The target, a Roadblock/LAMTOR2 domain-containing protein from Streptomyces: MATEAELTGELERLRACVAQVTGALVVDDDGRVLARDVSGTVQHPLGPRTADALRAALHLAAAAGHGTAHELLVRADHGWVGAYTAGPSAALALVTAPQANVGRLRLEARRSSTRIGALIEGAPGPQENTRP

The starting design, a minibinder of 82 residues: MSSIGEEEHTLSIKVEDVKLKVLFFRTKNGNSFYLFSDEFDEKGNDDIEEELINFIEENDITPDNKSSYKKKLKEKLKELLA

Modelled complex:
């Protein structure tokens, strides 16, 4: 079972790899925050907003006939906001300063969301007793 | 010409059938970049992507000096694909 500490540890690794990340959350399909690693004043409603935004992106990709969305990246006035699917039931949300290295951000966010998805899927059920 | 700005901020490199494009852009307080290649965007070669990111960061490649790194970046990509 993935603990909050395991998820938080992964978020801490993400921030260590991408210095400009100022906040990160793991959220479920309903926007409930399963873990967070924030510095400063990340607004509390980011969890539900991330779930809403990613669902909208999924609908948009499907409407275009392009299948499913995996990544949403928004360039805003004061930084970037990212949302990445993390397995079938969760998402990684992140915010950055405006000078974020977007190349590094995308690489590390993809890696983190993959690990988070694996942690969550391994924890809730008895699907895999040997999952590393 | 509609692509003038893109060419001024972009390095485009091809090694065999692998294309790499690096888009450099300015933010409020500095430069950043974005890599485009089917090698990582479609095929998921994260290790190649990471090594190219490292190369750009270590050499502090920017819009101002990118032309002097085109050959070196091409050689780096060749090494990574070997």

The site centres on a target helix carrying Val102, Gly103 and Leu107 among the positively charged Arg104, Arg106, Arg110 and Arg111. A loop from Pro98 to Asn101 leads into it, and Arg75 and Trp80 lie on nearby strands. The binder meets this surface with strands, a loop and a helix.

All structures and binding effects here are computed, not measured. Each step mutates the best design so far.

## Step 1: Asn29Asp/Asp47Glu/Lys74Glu

Is predicted binding tighter or looser after Asn29Asp/Asp47Glu/Lys74Glu? Neither, really, so the starting design stays. In the binder's loop, residue 29 stops resting on target Gln99, and Lys28 loses its hydrogen bond to the backbone of target Asp77. In helix 3, residue 47 goes from a salt bridge with target Arg111 to a glancing touch. Residue 74, in helix 4, has no lasting contact either way. Together, the lost contacts seem dispensable.

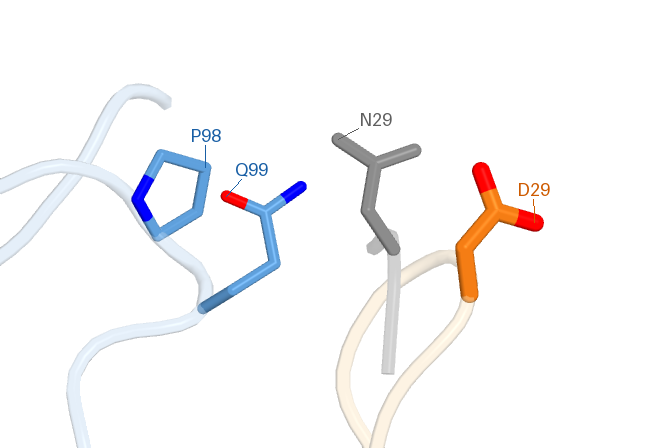
Asn29Asp beside target Pro98 and Gln99, with the old side chain gray, the new one orange and target residues blue. Here and below, any dashes link polar atoms that lie close in one sampled model; some don't hold up in repeat predictions, and the text doesn't count them.

## Step 2: Glu57Asn

Which word fits the modelled binding of Glu57Asn, stronger or weaker? Weaker, by far. Glu57, in binder helix 3, hydrogen-bonds to target Asn101 and forms a salt bridge with Arg104. With asparagine, the binder has no reliable placement, perhaps because a shorter, neutral side chain lacks the reach and charge.

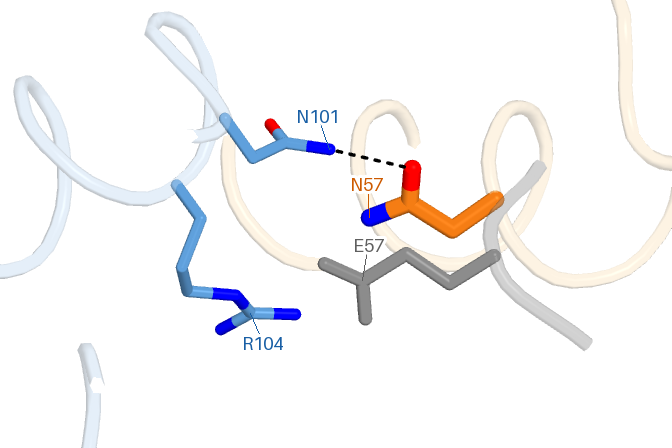
Glu57Asn with target Asn101 and Arg104.

## Step 3: Thr27Asp/Leu35Phe/Glu49Leu

Up, down or flat: predicted binding after Thr27Asp/Leu35Phe/Glu49Leu? Down. Beforehand, the binder's loop residue Thr27 hydrogen-bonds to the backbone of target Pro98, Leu35 in strand 3 grazes target Arg106, and Glu49 in helix 3 lies against target Leu107 and pairs with Arg110. The variant's position is uncertain, and no single mutation can be blamed.

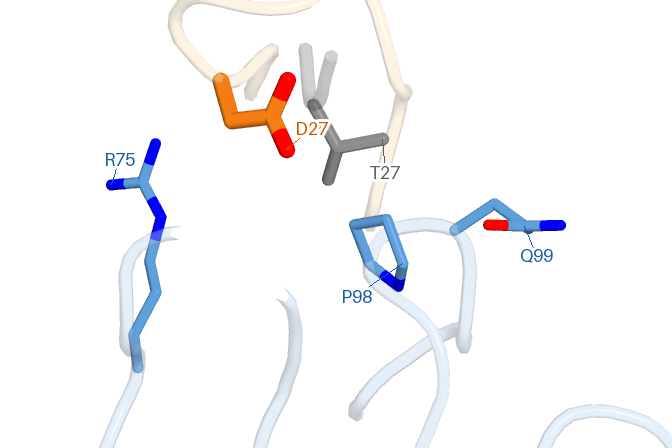
Thr27Asp near target Arg75, Pro98 and Gln99.

## Step 4: Ile53Tyr

Could you tell me whether Ile53Tyr tends to improve or spoil binding? It is predicted to spoil it badly. Ile53, in binder helix 3, sits against target Gly103, Arg104 and Leu107. No convincing complex emerges with tyrosine, whose ring may be too large for that space.

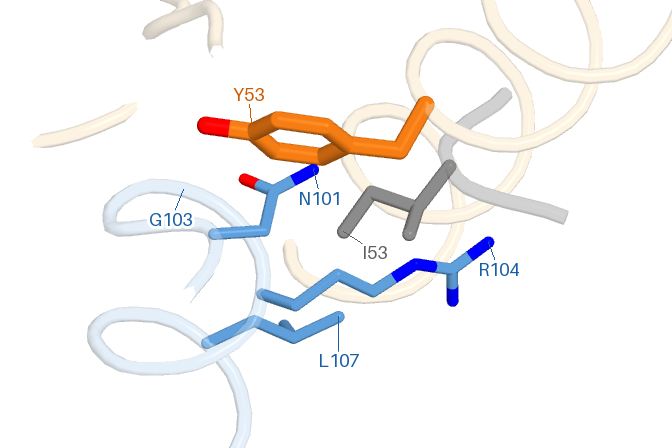
Ile53Tyr with target Gly103, Arg104 and Leu107.

## Step 5: Asp41Trp

Would Asp41Trp make the binder better? Probably not; predicted binding looks unchanged, and the mutation is left behind. Asp41, in binder helix 2, only brushes target Arg106, whereas tryptophan lies against target His70, Glu71 and Arg110. The binder's loop also gains packing on target Arg75 and Pro98 but loses its bond to Asp77. Added contact need not bring added benefit.

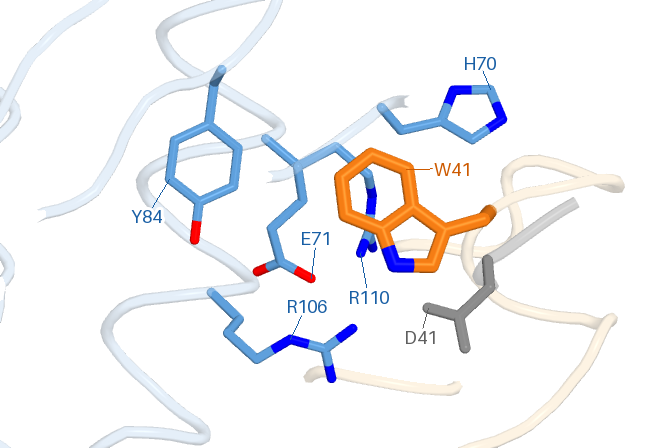
Asp41Trp near target His70, Glu71 and Arg110, with the old binder laid onto the new pose.

## Step 6: Lys28Ser/Asn29Trp/Ser32Asn

Tighter or looser after Lys28Ser/Asn29Trp/Ser32Asn? Much tighter, by prediction, and this becomes the best design so far. In the binder's loop, residue 28 gives up its bond to target Asp77, and residue 29 shifts from target Gln99 to Pro98. In strand 3, Asn32 keeps serine's hydrogen bond to the backbone of target Val102, adds one to the backbone of Ala100, and nestles against Asn101 and Val102.

Elsewhere, binder Asp41 gains a salt bridge with target Arg110. An amide bonding to backbone and a ring lying on proline could both help, but the mutations arrive together and share the credit.

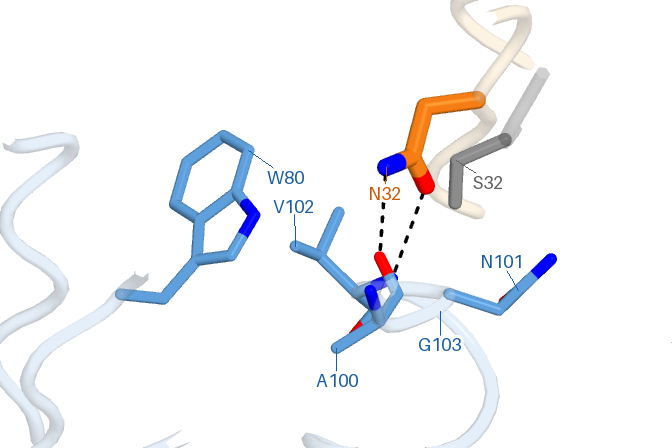
Ser32Asn among target Ala100, Asn101 and Val102.

## Step 7: Phe25Trp/Phe33Ser/Tyr34Met

Stronger or weaker: which describes binding with Phe25Trp/Phe33Ser/Tyr34Met? Neither; it is computed to be about equal, so the set is not kept. In binder strand 2, residue 25 holds on to target Val102 but leaves Trp80. In strand 3, residue 33 loses its packing on target Asn101 while keeping its backbone bond to Gly103. Residue 34 still touches target Val102 and Arg106, without tyrosine's hydrogen bond to that arginine.

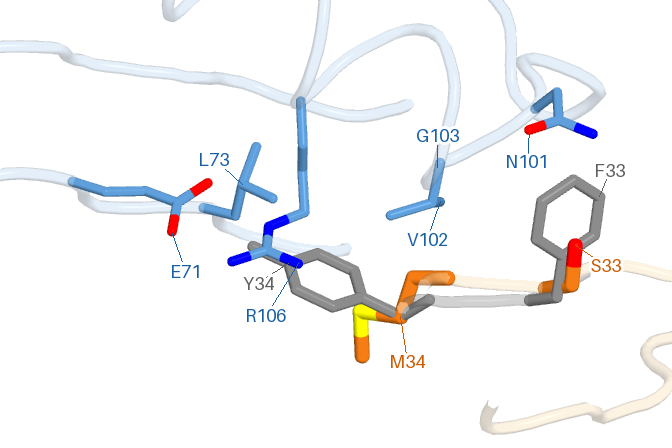
Tyr34Met and Phe33Ser with target Asn101, Val102, Gly103 and Arg106.

## Step 8: Ile53Tyr

Does binding go up, down or stay flat when Ile53Tyr is made in the step 6 design? Sharply down, in the prediction. Isoleucine's fit against target Arg104 and Leu107 again gives way to an uncertain placement. The gains around the binder's loop apparently cannot compensate.

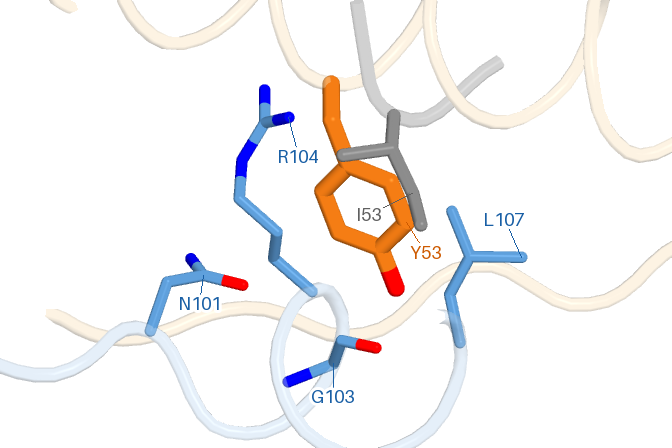
Ile53Tyr beside target Asn101, Gly103, Arg104 and Leu107.

## Step 9: Tyr34Met

Would you say Tyr34Met alone tends to improve or spoil binding? It is predicted to improve it, and it is carried forward. Methionine preserves the packing on target Val102 and Arg106, while binder Trp29 picks up target Gln99. The tyrosine's hydrogen bond and binder Asp41's salt bridge to target Arg106 disappear, so the contacts do not readily explain the gain. A flexible nonpolar chain may simply fit better, a benefit that the accompanying mutations in step 7 seem to cancel.

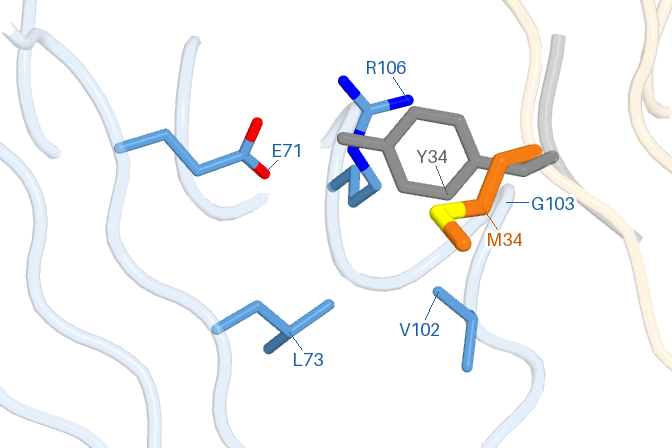
Tyr34Met with target Leu73, Val102 and Arg106.

## Step 10: Glu49Tyr

Would Glu49Tyr improve the binder? Probably not; modelled binding looks worse. In binder helix 3, glutamate touches target Leu107 and forms a salt bridge with Arg110, whereas tyrosine merely leans on Arg110. Binder Asp46 takes up similar contacts, but apparently cannot stand in for an acid at position 49.

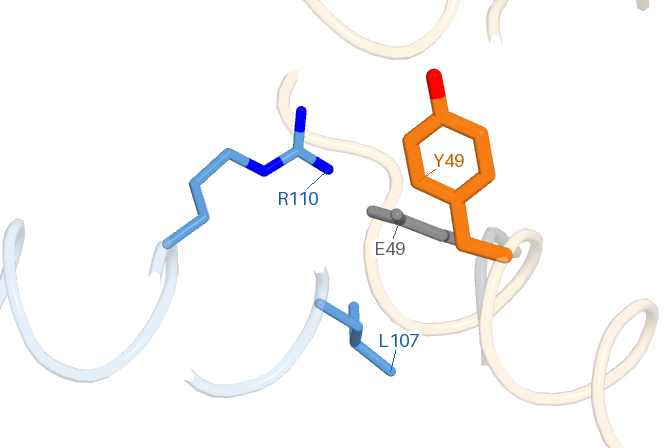
Glu49Tyr beside target Leu107 and Arg110.

## Step 11: Arg26Tyr/Phe33Asn/Met34Glu

Tighter or looser binding after Arg26Tyr/Phe33Asn/Met34Glu? Far looser is the prediction, with no dependable pose. Beforehand, binder Arg26 in strand 2 hardly reaches target Arg75, Phe33 covers target Asn101 and Gly103, and Met34 covers target Val102 and Arg106. Making these strand 3 side chains polar may undo their packing, though the mutations' effects cannot be separated.

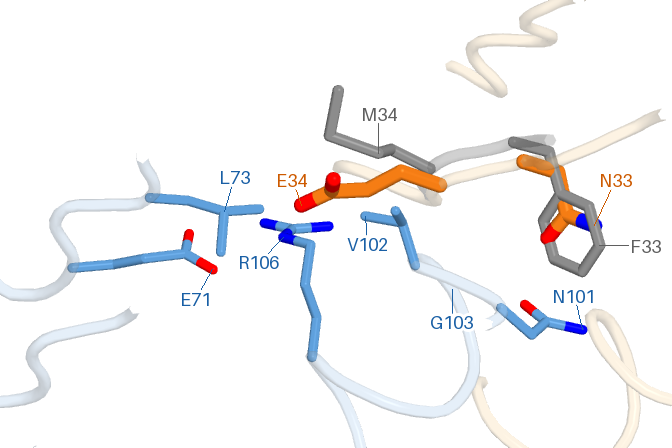
Met34Glu and Phe33Asn near target Asn101, Val102 and Arg106, with the variant laid onto the earlier design's pose.

## Step 12: Phe36Glu

Which would you pick for Phe36Glu, stronger or weaker binding? Weaker, as modelled. Phe36, in binder strand 3, rests on target Arg106, but glutamate finds no stable partner despite its opposite charge. Binder Leu35 also loses its backbone hydrogen bond to that arginine, and packing on target Gln99 and Gly103 slips. The ring probably helps seat the strand.

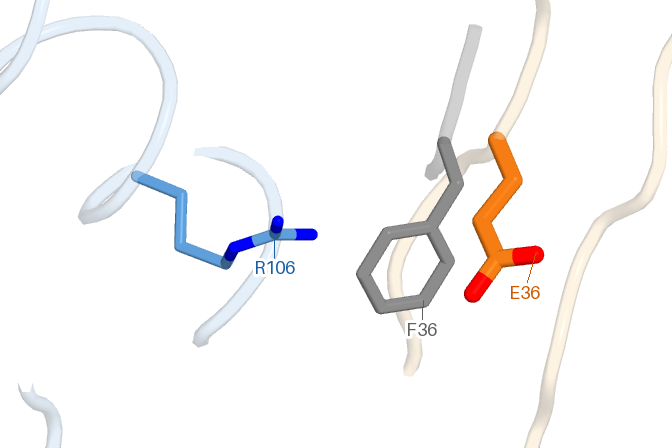
Phe36Glu beside target Arg106.

## Step 13: Ile53Ser

Up, down or flat after Ile53Ser? Predicted binding goes far down. Where isoleucine lies against target Arg104 and Leu107, serine leaves the binder without a trustworthy placement. Since both small serine and bulky tyrosine fare badly, the position seems to need a nonpolar side chain of moderate size.

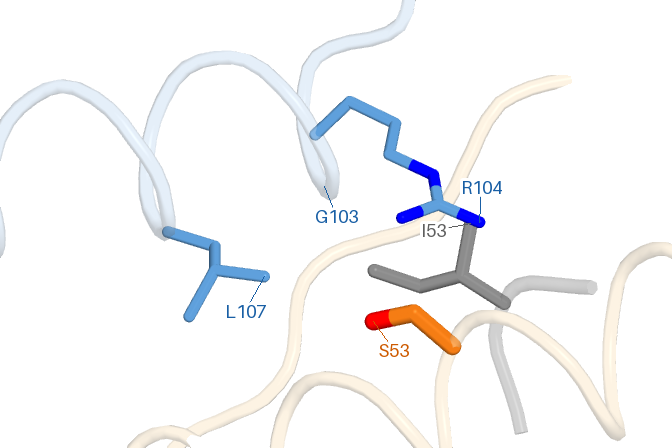
Ile53Ser with target Gly103, Arg104 and Leu107.

## Step 14: Trp29Tyr

Can you tell whether Trp29Tyr tends to improve or spoil predicted binding? It seems to do neither, so tryptophan stays. Either ring in the binder's loop lies against target Pro98 and Gln99, suggesting that the smaller aromatic face is enough.

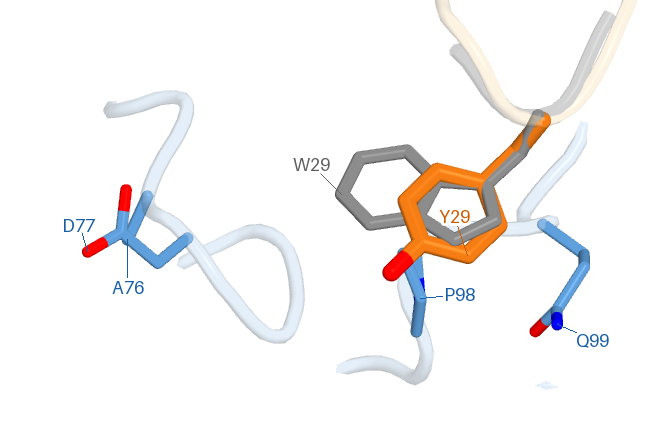
Trp29Tyr near target Pro98 and Gln99.

## Step 15: Asn32Ile

Would Asn32Ile make a better binder? Probably not; the prediction is much worse. Isoleucine in binder strand 3 touches target Trp80 and Val102, but its side chain cannot make asparagine's hydrogen bonds to the backbone of Ala100 and Val102. Binder Phe25 loses its hold on target Trp80 and Val102, while binder Trp29 gains target Arg75 and Trp80. Polar bonding here plausibly keeps the neighbouring residues aligned.

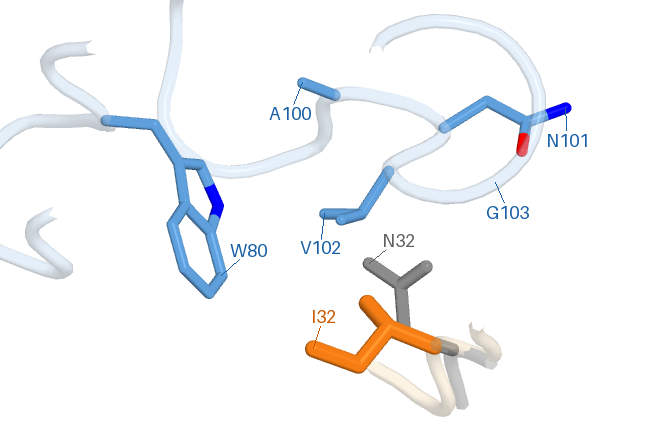
Asn32Ile among target Trp80, Ala100 and Val102.

## Step 16: Phe25Met/Asp46Gln/Glu50Ile

Is binding tighter or looser after Phe25Met/Asp46Gln/Glu50Ile? Much looser, as computed, and the pose is unresolved. Beforehand, binder Phe25 lies against target Trp80 and Val102. In helix 3, Asp46 and Glu50 form salt bridges with target Arg111, and Glu50 also pairs with target Arg104. Removing those charges is a plausible cause, but losing the ring may contribute.

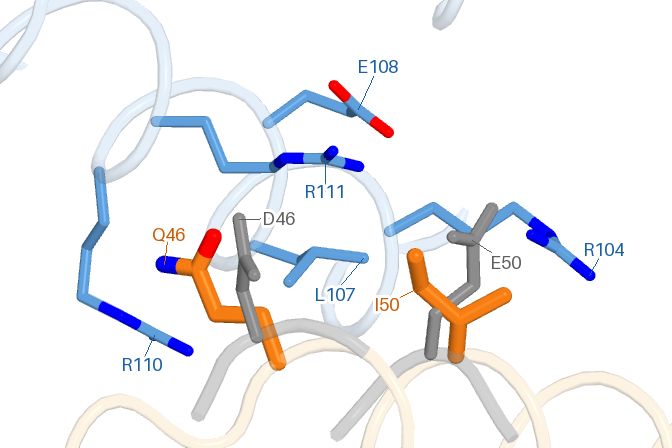
Glu50Ile and Asp46Gln with target Arg104, Leu107 and Arg111.

## What the target wants

The best design overall comes from step 9 and carries Lys28Ser/Asn29Trp/Ser32Asn/Tyr34Met. It is predicted to bind far better than the start, with a confidently modelled interface.

Its sequence: MSSIGEEEHTLSIKVEDVKLKVLFFRTSWGNNFMLFSDEFDEKGNDDIEEELINFIEENDITPDNKSSYKKKLKEKLKELLA

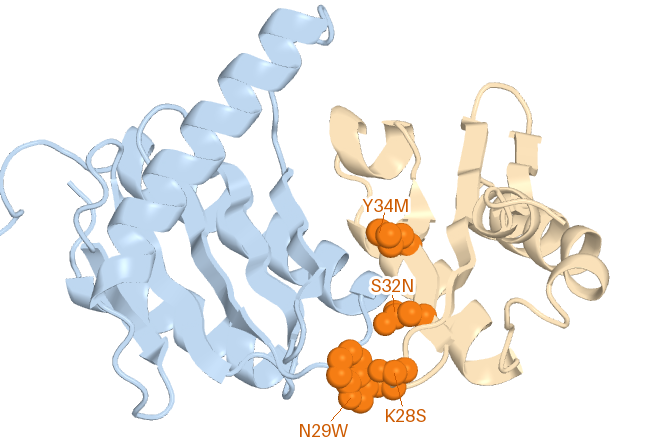
The whole final complex, with the target pale blue, the binder pale orange and side chains that differ from the start as orange spheres.

The predictions favor an acidic binder helix facing the target's arginines, with Glu57 pairing with target Arg104 and Glu49 with target Arg110. Binder Asp46 and Glu50 meet target Arg111, though their separate worth is untested. Amid these charges, position 53 does best with nonpolar isoleucine against target Arg104 and Leu107.

Along the binder's strand 3, they favor asparagine at 32 to bond with the target backbone, methionine at 34 against target Val102 and Arg106, and phenylalanine at 36 over that arginine. At loop position 29, tryptophan or tyrosine covers target Pro98 and Gln99 about equally well.

They argue against a bulky ring or small polar residue at binder position 53, a nonpolar replacement at 32, and removing the acids at 49 or 57. They also discourage trading the ring at 36 for an acid: even on this arginine-rich surface, some positions appear to need packing more than charge.